# A nanobody against a winged helix-turn-helix domain

The binder covers a helical face and the adjoining strands and loops of a winged helix-turn-helix domain-containing protein from Alicyclobacillus tolerans. This surface mixes positively charged, aromatic and small polar side chains. Every structure and effect on binding here is computed by a model, not measured.

Target: MIESYTLSLGDDCILDVVGETLIKDGISIRLSRIQCRILHYMAEHLGQPVTNEELMQYVWGNESTVTKRELYVYINRIRKRLEQDYRHPQYLFSLRGLGYVLYPRAIKEAH

Starting nanobody: QVQLVESGGGLVQPGGSLRLSCAASGSTSDIVIMGWYRQAPGEQRESVASMPDPVNTDYADSVKGRFTISRDNAKNTVALQMNSLKPEDTAVYYCHALTDRNLILTDYWGQGTQVTVSS

Predicted structure:
Amino acid sequence: MIESYTLSLGDDCILDVVGETLIKDGISIRLSRIQCRILHYMAEHLGQPVTNEELMQYVWGNESTVTKRELYVYINRIRKRLEQDYRHPQYLFSLRGLGYVLYPRAIKEAH
Amino acid sequence: QVQLVESGGGLVQPGGSLRLSCAASGSTSDIVIMGWYRQAPGEQRESVASMPDPVNTDYADSVKGRFTISRDNAKNTVALQMNSLKPEDTAVYYCHALTDRNLILTDYWGQGTQVTVSS
């Protein structure tokens, strides 16, 4: 029996937490454990701001060696998988002086 | 891969201002963070200001309110506006870029530009 835990990120985008996989438009994209933990926390707070401190604590615990710089490297790697253009994100935004927010993808209406 | 060229250093009196600029060339699409570090004689290199995110900036406590990191018109250029300079700001200032290519993080450094604050 294969156990799964999935979270919708909106229109044809699903996070498979157990499988550590982003399923985007029917295509499976593997995530690192750290990328998956970050995206998992943000998906649990979809549309709501999360602070740098909350993310770092959830992902790495109370360890003092991880910095906001290291978090940004992982956010950028997630954007490369999640966004159409990671340099101009449409879903995973940085919030000045606070942290990040992940918005759901809009449902496509006409094709 | 990435080359960094600083400009704008020099000698100023206390309370003066300088603007440092850094242009990146080469494999610049891999750059994820740009910033400024400094090193005074006999001390370790320390972070002064960084842009880990286009909307976020991070400053050393000793320069907050006096220094401003910014991006000029080109996305591969970073500047540091230094106001209200103090003798303790005297150091070699280095432009820094962090690249992420194939999950390998690499730091690149400019040759450094001297800033001297003295009466």

Numbering is sequential along each chain, with no antibody scheme. Changes are always in the binder, and each mutant is compared with the parent, the best design so far.

## The helix face and neighbouring strand

In CDR3, D100 forms a salt bridge with target R77, and L103 lies against the same arginine. What do D100N and L103H do?

Prediction: The mutant ranks far worse and cannot be placed reliably. Losing the negative charge is a plausible cause, though histidine may contribute.

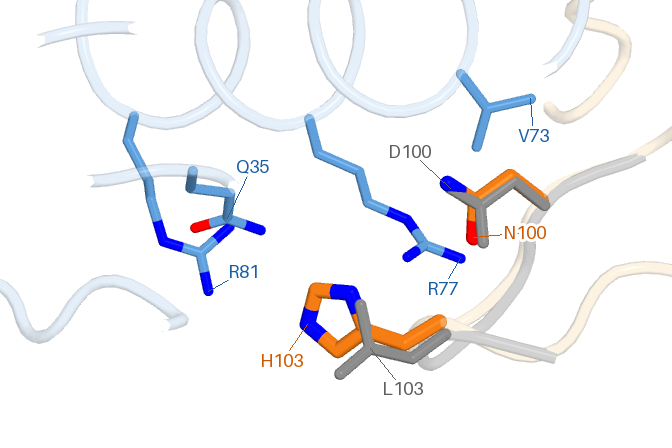
D100N and L103H on the parent's pose near target V73, R77 and R81, with old side chains gray, new ones orange and target residues blue. Each close-up shows one of several predicted models, with close polar atoms joined by dashes; some don't hold up in repeat predictions, and the text doesn't count them.

In CDR2, D53 pairs with target R79 and hydrogen-bonds to target S94, which V55 also touches. How do D53S and V55L fare?

Prediction: They score far below the parent, with no dependable pose. Serine cannot form a salt bridge, and leucine may crowd the strand.

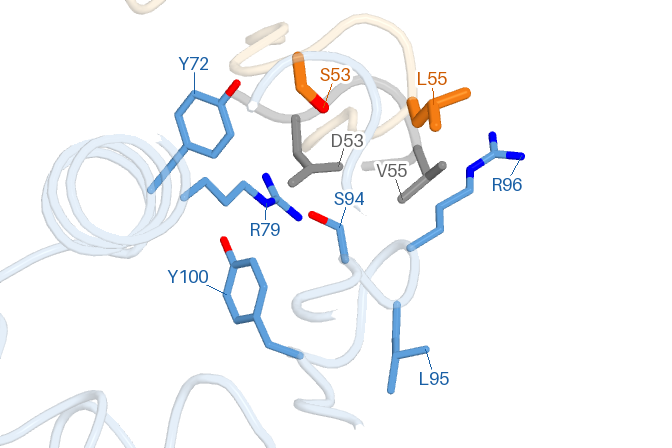
D53S and V55L near target R79, S94 and R96.

CDR2's P52 rests on target Y72, while N56 grazes target residues S94 to G97. What follows from P52A with N56Y?

Prediction: The ranking hardly moves, so the parent stays. Binder A52, Y56 and V32 all meet target Y72, but D53 loses its hydrogen bond to target S94. Gains and losses may cancel.

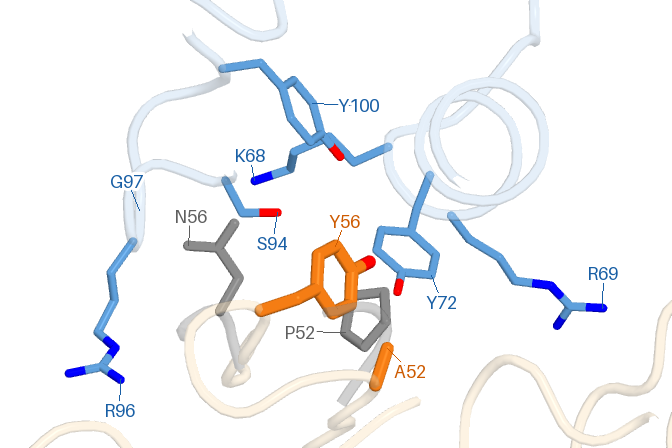
P52A and N56Y near target Y72, S94 and R96.

V32, in CDR1, sits against target N76. What if V32S joins N56S, at that light contact with target S94 to G97?

Prediction: Predicted affinity falls sharply, and the pose becomes uncertain. Serine may cover the helix less well than valine, but neither change is tested alone.

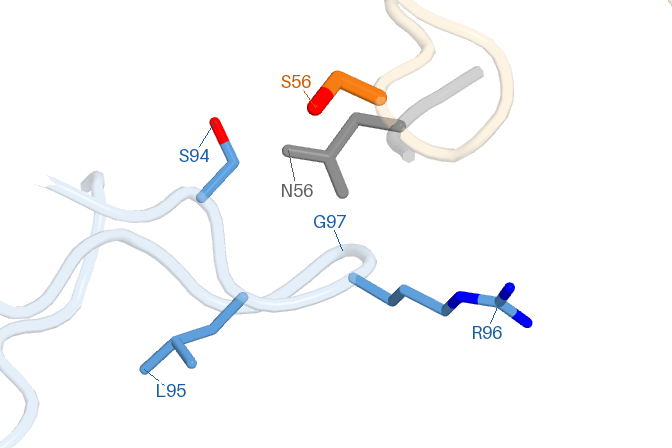
N56S near target S94, L95, R96 and G97.

## CDR1 and CDR2 contacts

I33, in CDR1, nestles against target R69 and Y72. What does I33M do?

Prediction: It ranks worse, without a trustworthy pose. Methionine is also hydrophobic, so isoleucine's stiffer, branched shape probably matters.

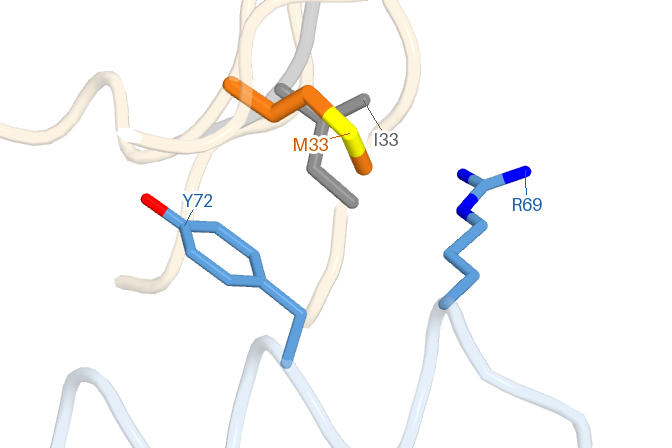
I33M near target R69 and Y72.

What happens when D53, the partner of target R79 and S94, undergoes the single change D53H?

Prediction: The change is predicted to destabilize the complex severely, leaving no reliable placement. Histidine, like serine earlier, lacks a negative charge, which suggests that the salt bridge is an anchor.

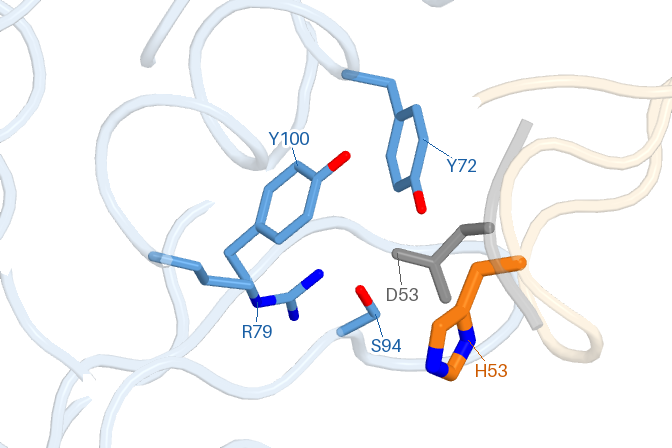
D53H on the parent's pose near target R79, S94 and Y100.

V32 touches target N76, and V55 touches target S94. How does the pair V32L and V55K compare?

Prediction: It scores far below the parent, and the model settles on no pose. Leucine adds bulk and lysine brings positive charge near target R96; either could be responsible.

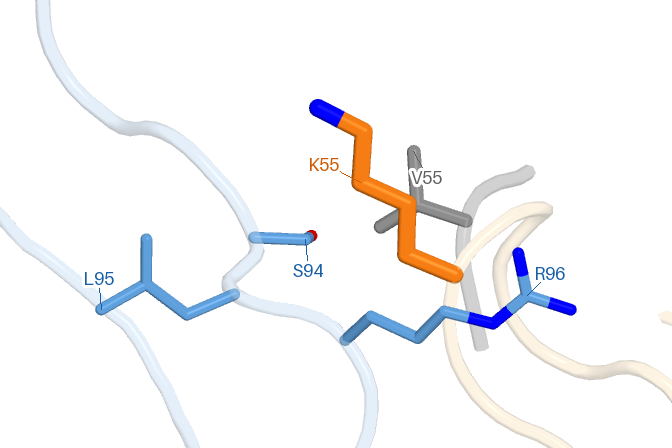
V55K near target S94, L95 and R96.

I33 contacts target R69 and Y72, and N56 skims target S94 to G97. What about I33L with N56T?

Prediction: The pair is predicted to impair binding greatly, and the pose is unresolved. This fits a preference for isoleucine's shape, although threonine may share the blame.

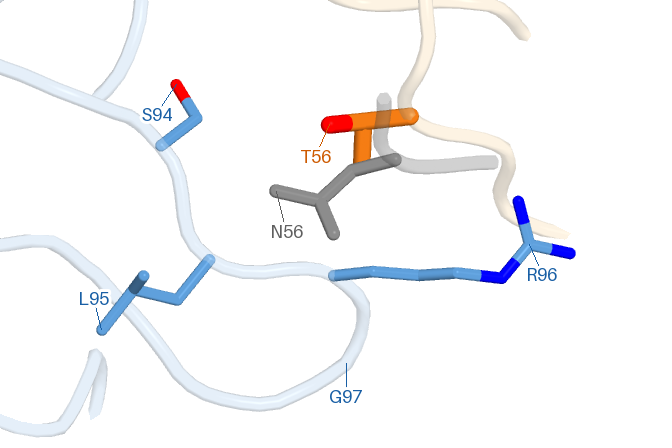
N56T on the parent's pose near target S94, R96 and G97.

## Around target Y72 and R77

P52 lies on target Y72, and L103 on target R77. What do P52F and L103N bring?

Prediction: The mutant ranks better and becomes the parent. F52 reaches target K68, R69 and Y72, with a backbone hydrogen bond to the tyrosine. N103 keeps contact with target R77 and adds a hydrogen bond. Either the broad ring or the polar amide could account for the gain.

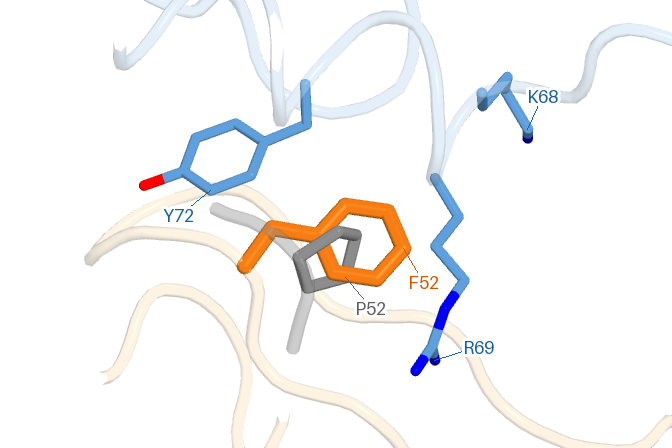
P52F near target K68, R69 and Y72.

CDR3's D100 and D107 form salt bridges with target R77 and R69, respectively. What is the effect of D100R with D107E?

Prediction: Predicted affinity falls steeply, with no credible pose. Arginine facing arginine probably repels, which obscures any effect of the longer acid at 107.

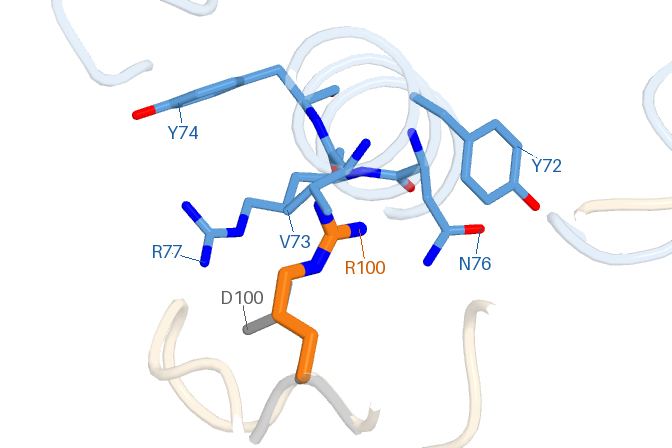
D100R on the parent's pose near target V73, N76 and R77.

In this parent, N56 hydrogen-bonds to target S94, and N103 to target R77. How do N56W and N103Q fare?

Prediction: They score below the parent. W56 spreads over target K68, Y72, R96 and G97, Q103 still touches target R77, and binder T28 gains a backbone hydrogen bond to target R87. Both asparagines' hydrogen bonds disappear, however, and the added contact apparently does not compensate.

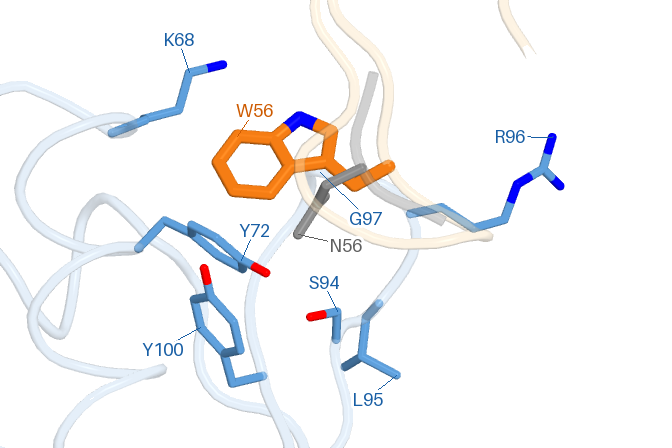
N56W near target K68, Y72, R96 and G97.

CDR1's S29 makes a backbone hydrogen bond to Y86 in a target loop. What does S29F do?

Prediction: It ranks about level and is not kept. F29 retains that bond, adds a backbone bond to target R87 and leans on that arginine. These extra contacts seem to count for little.

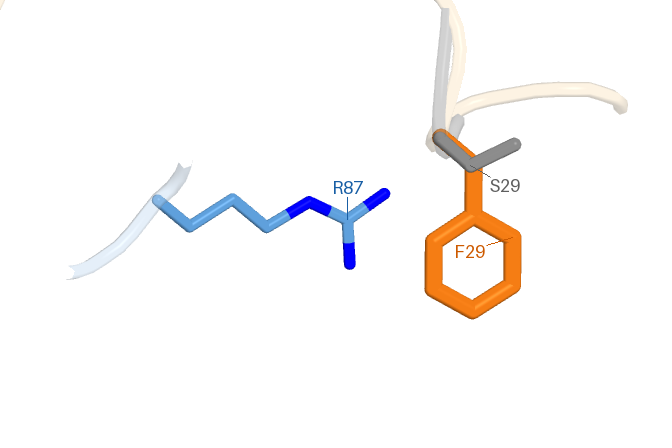
S29F near target R87.

F52 spans target K68, R69 and Y72. What comes of F52Q?

Prediction: Predicted affinity falls. Q52 keeps its contact and backbone bond with target Y72 but loses the other residues, while binder P54 gains a backbone bond to target R96. A flexible polar side chain may suit this spot less than a nonpolar one.

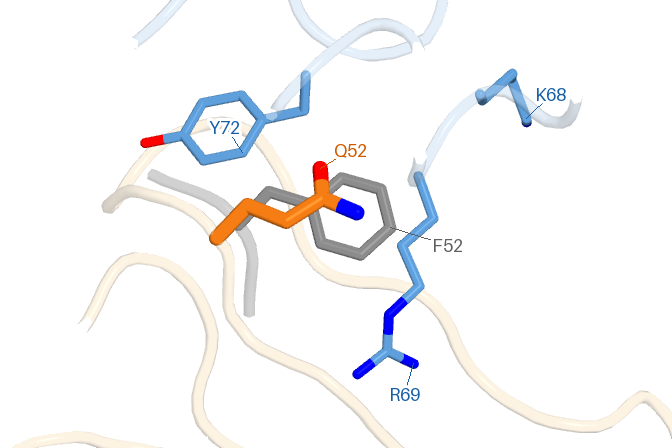
F52Q near target K68, R69 and Y72.

D100 pairs with target R77. How does D100Y perform alone?

Prediction: It ranks far worse and has no convincing pose. Asparagine, arginine and tyrosine all remove the acid, so the lost salt bridge is the simplest shared explanation.

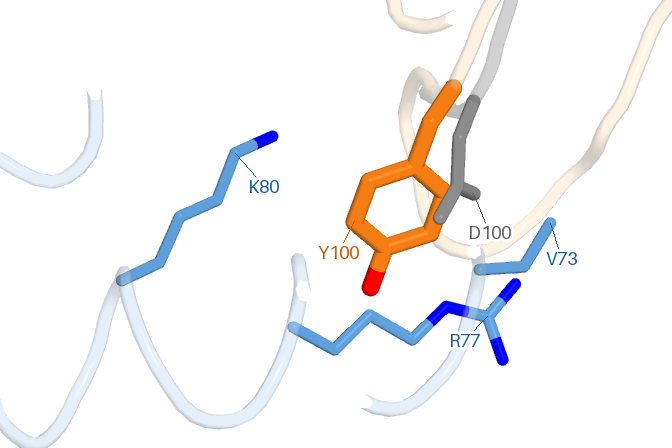
D100Y on the parent's pose near target V73, R77 and K80.

## The target's loops and helix

S29 has its backbone bond to target Y86, and D107 its salt bridge to target R69. What do S29D and D107L do?

Prediction: They are predicted to impair binding badly, and the placement is unreliable. Leucine cannot pair with arginine's charge, making it the likelier cause, though S29D is not tested separately.

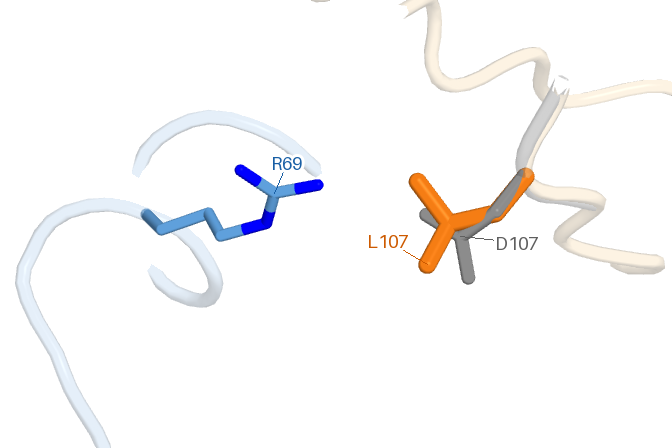
D107L on the parent's pose near target R69.

P54, in CDR2, only brushes target R96. What follows from P54E?

Prediction: The mutant scores above the parent and replaces it. E54 still makes little contact with target R96, but binder V32 now meets target Y72 and N76, and N56 hydrogen-bonds to target Y100. Direct contact does not explain the gain; a freer loop or long-range attraction to the positive surface might.

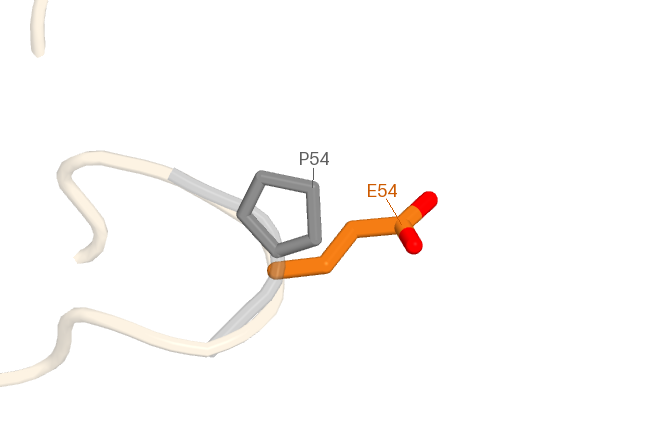
P54E, with no target residue close enough to be drawn.

F52 covers target K68, R69 and Y72, while N103 touches target R77 and makes a backbone hydrogen bond to it. What about F52P with N103G?

Prediction: The pair is predicted to stabilize the complex and is carried forward. P52 touches only target Y72, and G103 scarcely reaches target R77. Binder V32 loses target Y72 and N56 loses target Y100, but D58 now lies against target Y72 and hydrogen-bonds to it. Smaller residues may let the loops settle differently, though neither change can be credited alone.

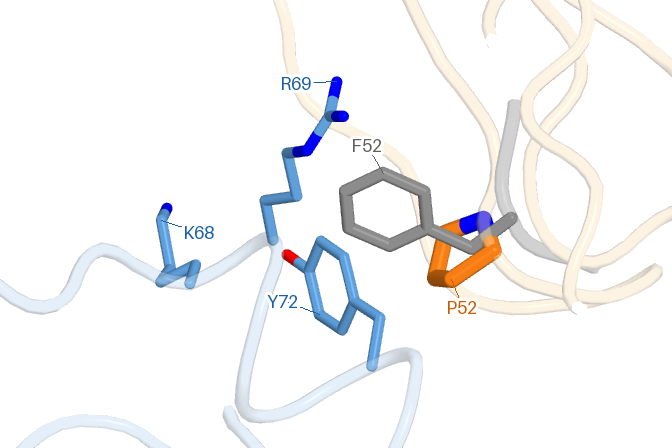
F52P near target K68, R69 and Y72.

## The whole interface

This last mutant is the best overall, ranking far better than the start with a confidently modelled interface. Position 52 has returned to proline, so the net changes are P54E and L103G.

Final nanobody: QVQLVESGGGLVQPGGSLRLSCAASGSTSDIVIMGWYRQAPGEQRESVASMPDEVNTDYADSVKGRFTISRDNAKNTVALQMNSLKPEDTAVYYCHALTDRNGILTDYWGQGTQVTVSS

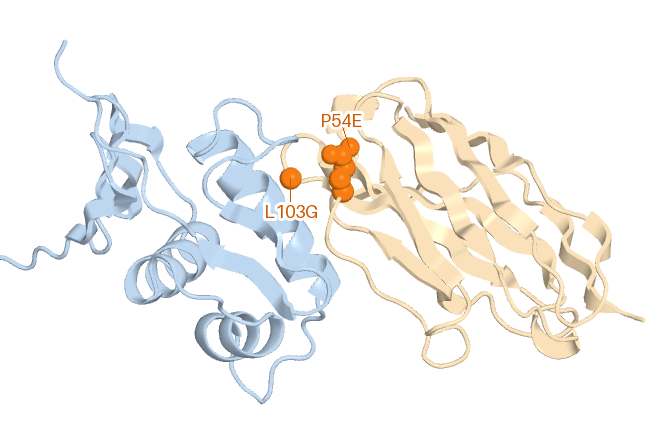
The final complex, with the target pale blue, the binder pale orange and side chains that differ from the start as orange spheres.

The predictions favor acids facing the target's positive charges: binder D53 with target R79, D100 with R77, D107 with R69 and, in the final model, D58 with K68. Single changes support D53 and D100 most directly, while D107 is only changed in pairs.

They also favor compact nonpolar side chains along the target helix, with binder I33 on target R69 and Y72, P52 on Y72, and V32 on N76. Binder L98 and L105 cover target R69 and V73 but are untested. Binder V55 lies against target S94 and R96. Glutamate is favored at binder position 54, and position 103 needs no side chain in the final setting.

The models argue against removing the anchoring acids, reshaping I33 or putting glutamine in place of a nonpolar ring at 52, and they give no support to replacing V32 or V55. Bulk added for contact alone is also unpromising, since no mutant with a new aromatic side chain at binder position 29 or 56 ranks better than its parent.